An arginine on a helix of bacterial small ribosomal subunit protein bS18 sits in the middle of this site, with a lysine, an isoleucine and a methionine close by. The binder is a nanobody, numbered sequentially along its chain.

Target: MKRDRRRSRRRVCSFCVDKVEHVDYKDVGKLRRYITERGKILPRRISGNCAKHQRQVTIAIKRARMIALLPYTAE

Starting nanobody: QVQLVQSGGGLVQAGGSLRLSCAASVRLDSFALMGWYRQAPGKQRELVADISVDGSTLYADSGKGRFTISRDNAKNTVYLQMNRLKPEDTAVYYCHADGFDDIDDIAWGQGTQVTVSS

Predicted structure:
Amino acid sequence: MKRDRRRSRRRVCSFCVDKVEHVDYKDVGKLRRYITERGKILPRRISGNCAKHQRQVTIAIKRARMIALLPYTAE
Amino acid sequence: QVQLVQSGGGLVQAGGSLRLSCAASVRLDSFALMGWYRQAPGKQRELVADISVDGSTLYADSGKGRFTISRDNAKNTVYLQMNRLKPEDTAVYYCHADGFDDIDDIAWGQGTQVTVSS
Repeated sequence: MKRDRRRSRRRVCSFCVDKVEHVDYKDVGKLRRYITERGKILPRRISGNCAKHQRQVTIAIKRARMIALLPYTAE
Repeated sequence: QVQLVQSGGGLVQAGGSLRLSCAASVRLDSFALMGWYRQAPGKQRELVADISVDGSTLYADSGKGRFTISRDNAKNTVYLQMNRLKPEDTAVYYCHADGFDDIDDIAWGQGTQVTVSS
């Protein structure tokens, strides 16, 4: 009823903590943290990324897929 | 269904220039990435360039310094300016657009032939 709400917090945006200005599409090790085993991009509620970095992660993953550094979603 | 309509290809002598256009049926800010692939006879399709919704660009080494990708949001069109063309640039060029969601919403243009004669 009252208060709370001390449920666990969602993940903090690691890109913000590390002061990342632009997400590097070539850093496949880091990008793999944000895709599932089947290659789907994690949604923000799971990734913990802020809106800005989630957009950049999405762009970076899609670029990496385009040059075959990361897989497309398997159906 | 998103449609991408390409124009601007053709035959040009080496050293010449061409500008490829790709017009989308929806606003360009609907896409995370738009860009161009090419496929020469007997070769695999390869990335040429892309541009993100944020304006950042990526160029493959084969065209770096000679090709410029740009977008005109008012016309829903992405352009690839190709300068100092070489016979090795001869290929069918395909425009593509990829949305923000992780679903199969990649759209492809119909392809346009670029032929560079020596």

Every structure and outcome here comes from computer prediction, and none has been measured. That arginine is R63. It shares a helical face with the target's R55, I59, K62 and M66, while K40, I41, Y25 and Y72 lie in target loops. Swaps are always in the nanobody, and the residues they contact are always the target's. Each variant is built on the incumbent, the best design so far, and compared with it.

Start with A32->L/D102->S. A32 in CDR1 only grazes I59 and K62. D102 in CDR3 lies against K40 and I41, hydrogen bonds to the I41 backbone and forms a salt bridge with R65. Computed binding is about level, so the starting design stays. The leucine reaches R55, T58, I59 and K62, while the serine trades the salt bridge for a backbone hydrogen bond to R65. Gains and losses may cancel.

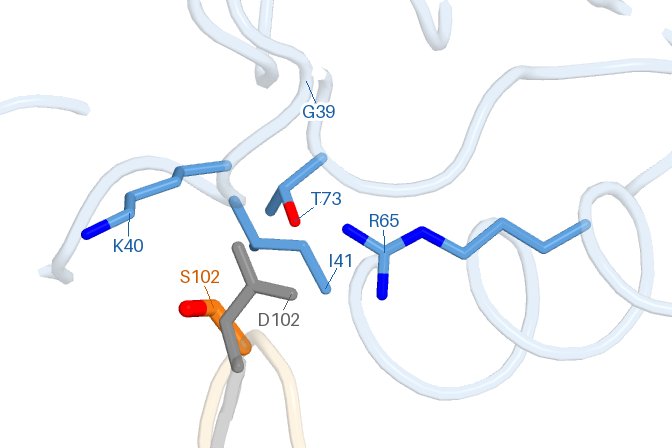
D102->S near target K40, I41 and R65, with the old side chain gray, the new one orange and target residues blue. In every panel, a dashed line is a polar contact in that particular model; the text follows the consensus of the predictions, so the two can differ.

In L33->E/H96->F, the CDR1 leucine being replaced rests on I59, K62 and R63, and the CDR3 histidine on M66. The pair is expected to reduce affinity sharply. No reliable pose emerges, though a charge in the leucine's snug spot is a plausible cause.

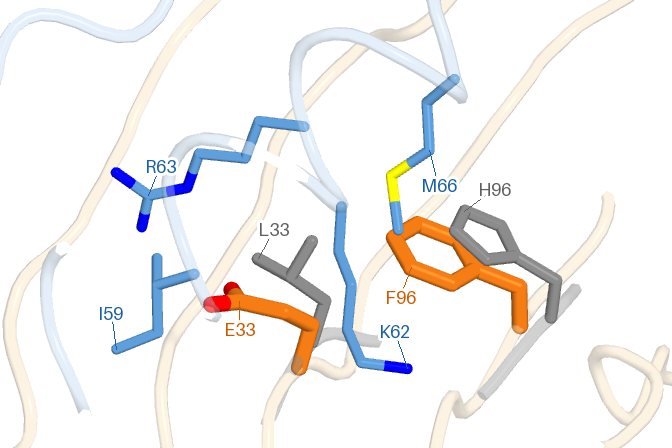
L33->E/H96->F with target I59, K62, R63 and M66.

D50->R/T57->Y/D98->L alters two salt bridge partners, D50 in CDR2 with R63 and D98 in CDR3 with K62, plus a threonine that just brushes R63. This variant comes out far behind in the prediction and cannot be placed with confidence. Removing two acids and adding an arginine probably suits this basic helix poorly.

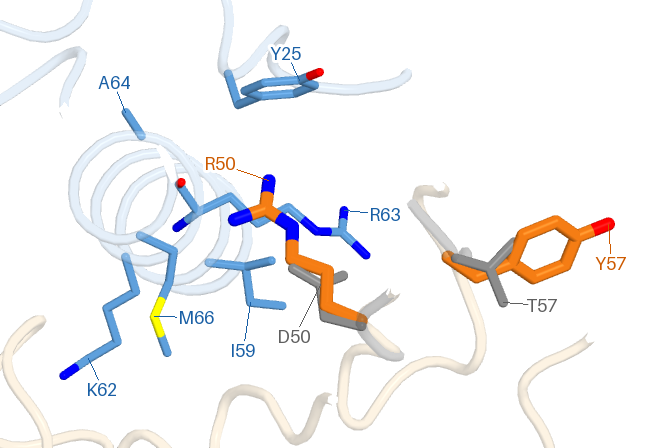
D50->R and T57->Y, overlaid on the incumbent's pose, near target Y25, K62 and R63.

D50->N/S52->T/L58->N stays within CDR2, where D50 pairs with R63, S52 touches I59, and L58 leans on Y25 and R63. Computed binding goes down steeply. There is no trustworthy pose to inspect, but both the charge and the nonpolar cover around R63 have been stripped away.

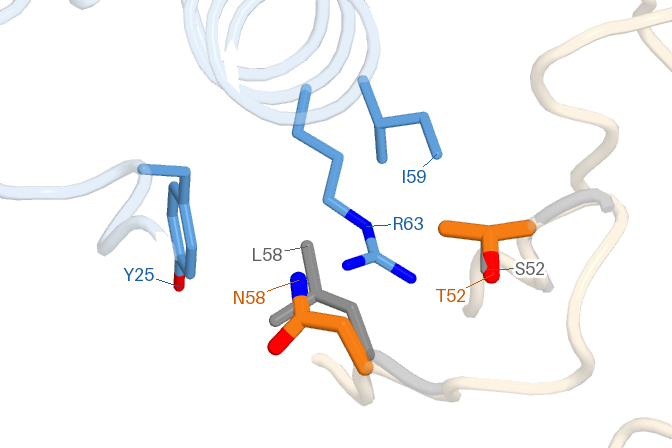
L58->N and S52->T, overlaid on the incumbent's pose, with target Y25, I59 and R63.

D101->N changes a CDR3 residue that hydrogen bonds to K62 through its backbone. Predicted affinity hardly moves, and the swap is not kept. Asparagine makes the same bond, as you would expect when the main chain does the work.

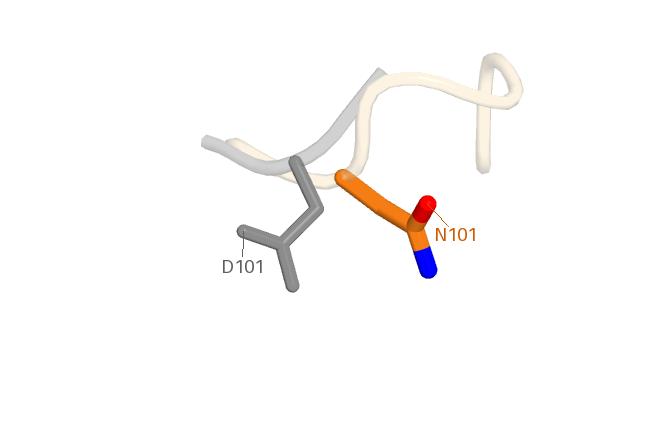
D101->N, with no target residue near enough to be drawn.

L33->W/D50->E/D98->E enlarges the leucine on I59, K62 and R63 and lengthens the acids paired with R63 and K62. It is far inferior by the score, with no dependable pose. The charges are preserved, so fit seems to matter as well.

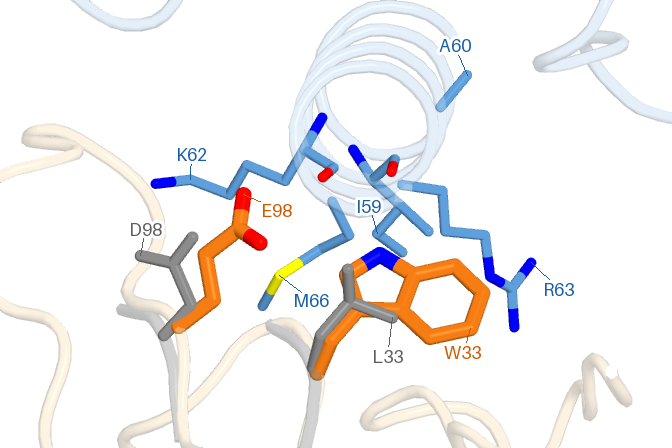
L33->W and D98->E, overlaid on the incumbent's pose, with target I59, K62, R63 and M66.

H96->L replaces the histidine lying against M66. The prediction is essentially a tie, and the incumbent stands. Leucine also sits on M66, and L33 now reaches it too, but greasiness alone apparently adds little.

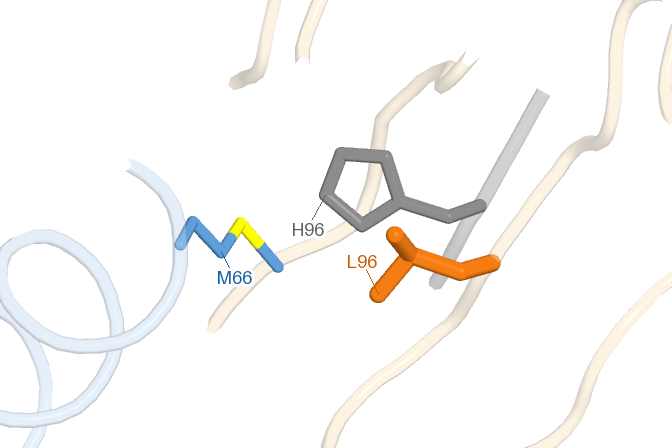
H96->L beside target M66.

H96->W puts a larger ring at the same M66 contact. It is expected to enhance affinity and becomes the incumbent. The tryptophan keeps that contact, while L33 loses I59. Methionine packs well against aromatic faces, and the broad indole probably covers it better than histidine or leucine does.

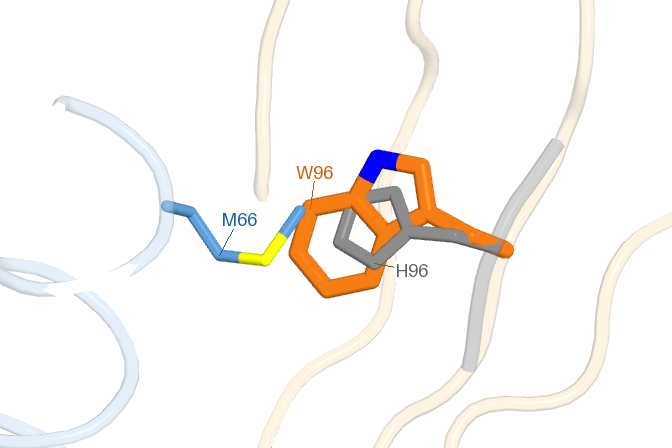
H96->W beside target M66.

S56->F removes a CDR2 serine that hydrogen bonds to R63 through both side chain and backbone. Computed binding goes down. Phenylalanine keeps the backbone bond and reaches H22, but that seems a poor exchange for a polar partner to the arginine.

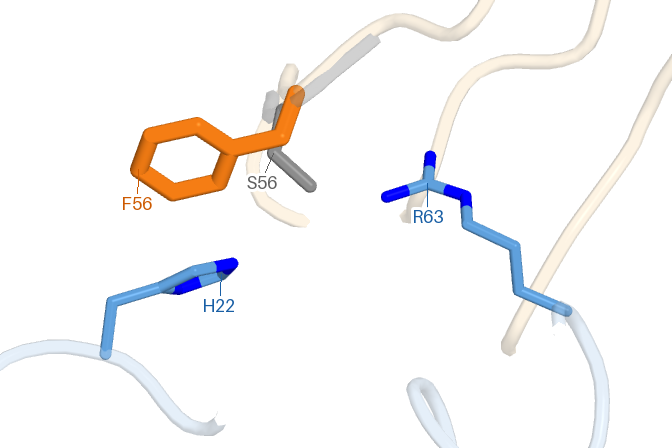
S56->F with target H22 and R63.

Next is S52->K/L58->I/F100->L, where S52 touches I59, L58 touches Y25 and R63, and F100 in CDR3 lies on R55. The variant falls well behind in the prediction. The lysine still meets I59, but the isoleucine loses Y25 and the leucine finds no stable partner. Framework residue Y37 also gives up its hydrogen bond to the M66 backbone. Extra positive charge and thinner packing could both contribute.

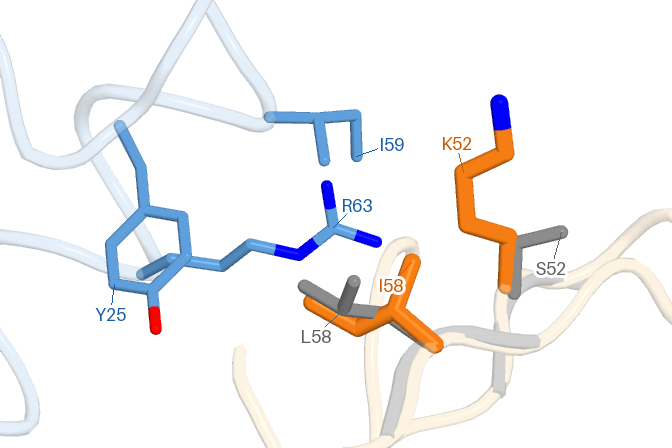
L58->I and S52->K with target Y25, I59 and R63, the old binder overlaid on the new pose.

D50->Y changes only the aspartate that packs and pairs with R63. A large drop in affinity is predicted. Tyrosine hydrogen bonds to R63 and touches M66, but the salt bridge is gone, along with the bonds from Y37 to M66 and from the S56 backbone to R63. The spot appears to want a compact acid.

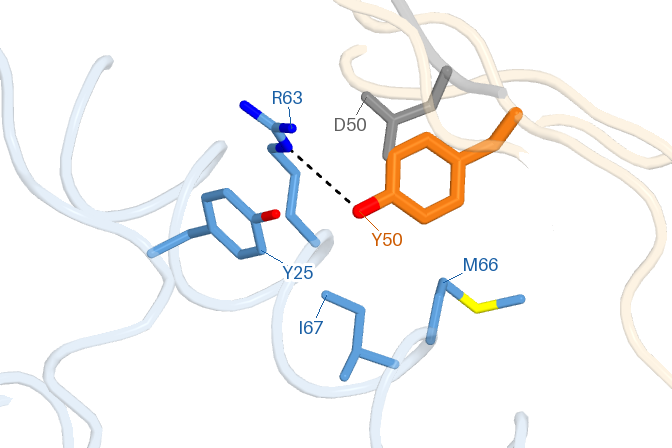
D50->Y among target Y25, R63, M66 and I67.

S52->T/S56->D swaps the serine on I59 and the serine bonded to R63. This pair is superior by the score and is carried forward. T52 stays on I59, which F100 now touches too, and D56 adds a salt bridge to R63 while keeping the backbone bond. Another acid on the arginine is an appealing explanation, though neither swap is tested alone.

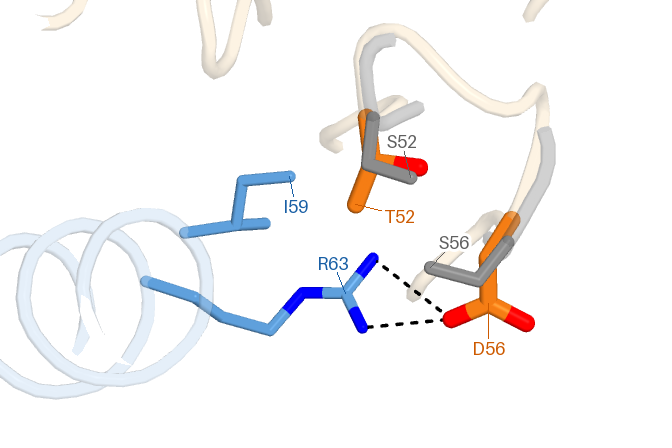
S52->T/S56->D with target I59 and R63.

A32->L/D56->Q/F100->Q involves the alanine skimming I59 and K62, the new acid on R63 and the phenylalanine against I59. It is expected to reduce affinity. L32 packs on T58, I59 and K62, but Q56 holds R63 only through its backbone and Q100 scarcely reaches T58. The lost salt bridge and ring likely outweigh the added leucine.

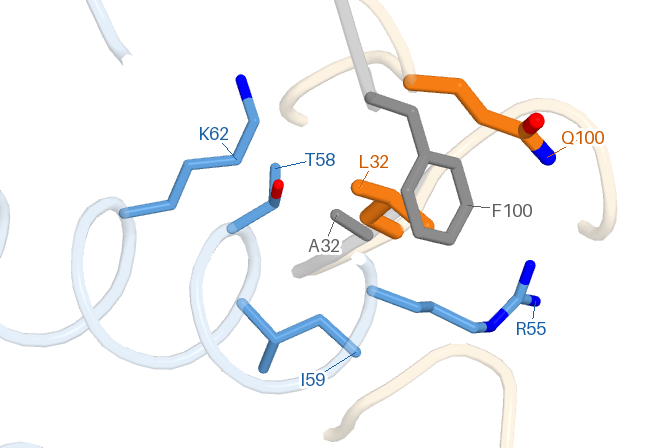
A32->L and F100->Q with target R55, T58, I59 and K62.

With L33->D/W96->L/D102->I, the contacts at stake are L33 on K62 and R63, W96 on M66, and D102 on I41 and R65. Computed binding plunges, and no convincing pose is found. Three parts of the interface change at once, so the cause cannot be singled out.

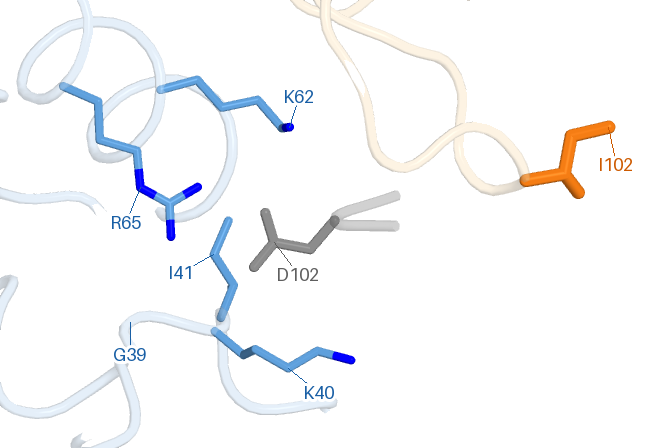
D102->I, overlaid on the incumbent's pose, near target K40, I41 and R65.

G99->S/D102->N/D104->A is all in CDR3. G99 bonds to K62 through its backbone, D102 engages I41 and R65, and D104 has no lasting contact. The variant comes out ahead in the prediction and takes over as incumbent. S99 keeps the K62 bond, and N102 loses the salt bridge but adds a main-chain to main-chain hydrogen bond with I41. A104 and I106 settle on Y72, and I103 on K40. The loop seems better seated, with the credit belonging to the set.

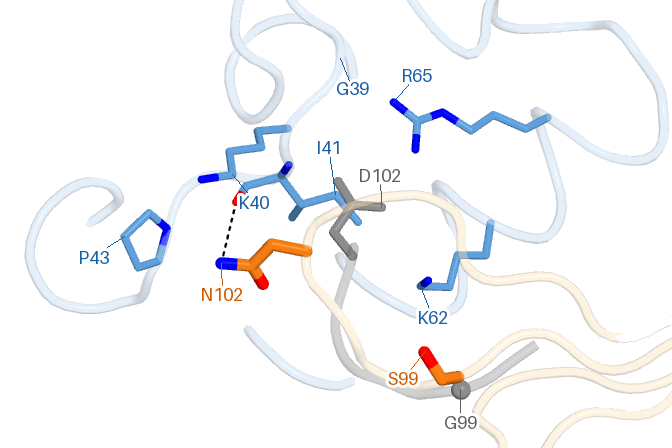
D102->N and G99->S with target K40, I41, P43, K62 and R65.

T52->K/F100->R replaces the threonine on I59 and the phenylalanine on R55 and I59. By the score it is markedly inferior. The pose shifts, R100 finds nothing to hold, L33 leaves K62 and R63, and Y37 loses its bond to M66. Repulsion between the new positive charges and the basic helix is a likely reason.

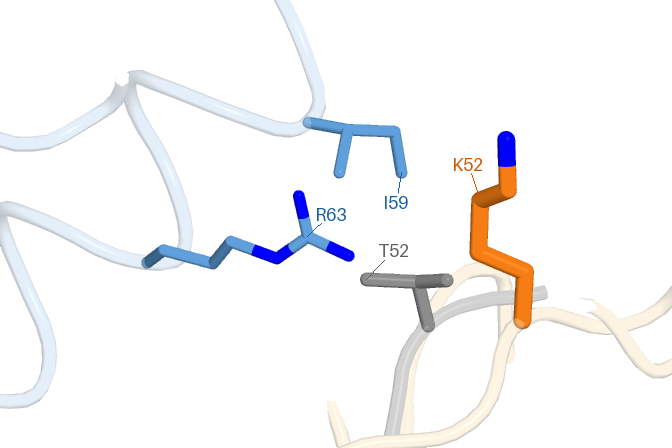
T52->K with target I59 and R63.

D50->N/D54->S/F100->W alters the acid on R63, a CDR2 acid paired with R55, and the ring on R55 and I59. Predicted affinity drops heavily. Tryptophan spreads over R55, T58 and I59, but N50 offers R63 only a hydrogen bond and S54 loses contact. The missing salt bridges are the natural suspects.

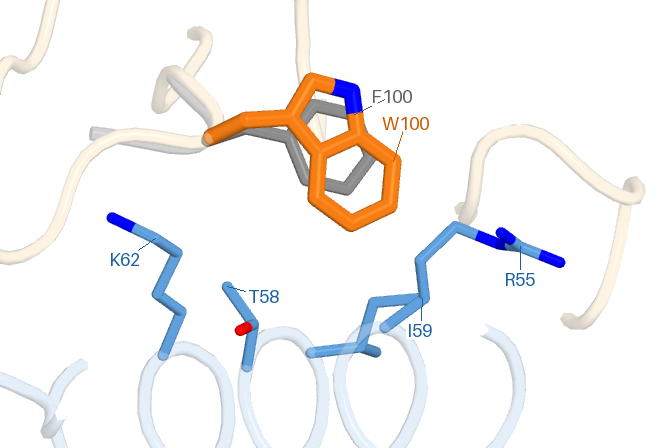
F100->W with target R55, T58, I59 and K62.

W96->H/N102->D restores two starting residues, in place of the tryptophan on M66 and the asparagine bonded to I41. It lands far behind in the prediction. Histidine still touches M66, but D102 merely rests on K40, with neither the I41 bonds nor its original salt bridge. This supports W96 and N102 as a pair without separating their effects.

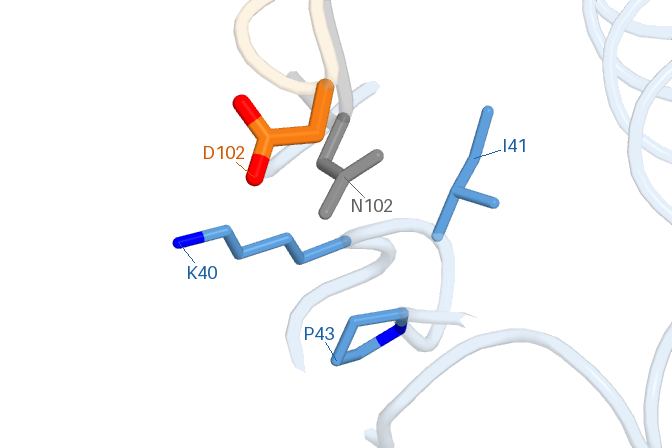
N102->D with target K40, I41 and P43.

L33->E on its own replaces the leucine lying on K62 and R63. Computed binding goes down a long way. The glutamate touches R63 and hydrogen bonds to its backbone, but loses K62 and forms no salt bridge. Lysine and arginine have long nonpolar stems, and this position probably serves to pack against those.

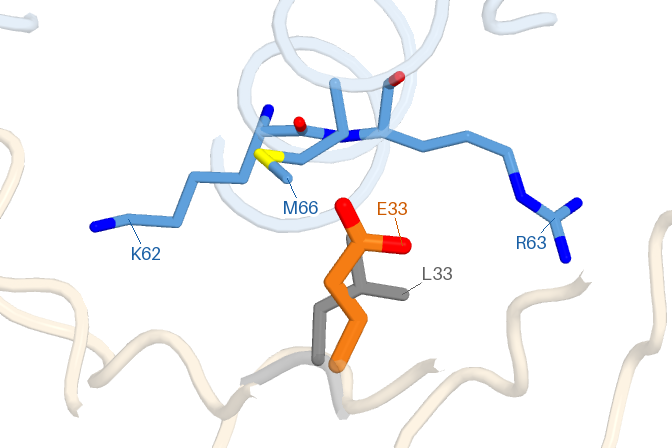
L33->E with target K62, R63 and M66.

The best design overall carries S52->T/S56->D/H96->W/G99->S/D102->N/D104->A. It is far superior to the start by the score, although its modelled interface is only moderately confident.

Final nanobody: QVQLVQSGGGLVQAGGSLRLSCAASVRLDSFALMGWYRQAPGKQRELVADITVDGDTLYADSGKGRFTISRDNAKNTVYLQMNRLKPEDTAVYYCWADSFDNIADIAWGQGTQVTVSS

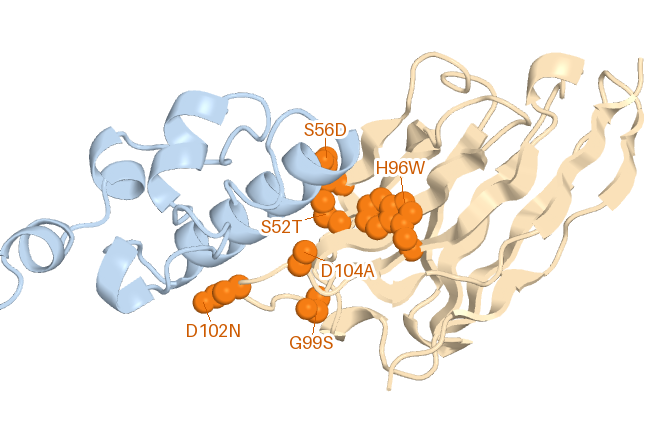
The final complex, with the target pale blue, the nanobody pale orange and the side chains that differ from the start as orange spheres.

The predictions favor a binder that meets this basic helix with short acids and well-placed nonpolar side chains. On the nanobody, that means aspartates at 50 and 56 for target R63, with D54 retained for R55 and D98 for K62, although those last two are never changed alone. It also means leucine at 33 against K62 and R63, and tryptophan at 96 on M66, whose backbone bonds to the nanobody's Y37. The best design keeps T52 and F100 on target I59 and L58 on Y25. Toward the target loops it uses neutral residues, N102 for the I41 backbone and A104 for Y72, while position 101 accepts either aspartate or asparagine.

The modelling argues against adding lysine or arginine opposite the helix, giving up the acid at 50, or putting phenylalanine at 56. It also argues against adding acids indiscriminately, since a glutamate in place of L33 is predicted to cost a great deal even beside two positive residues.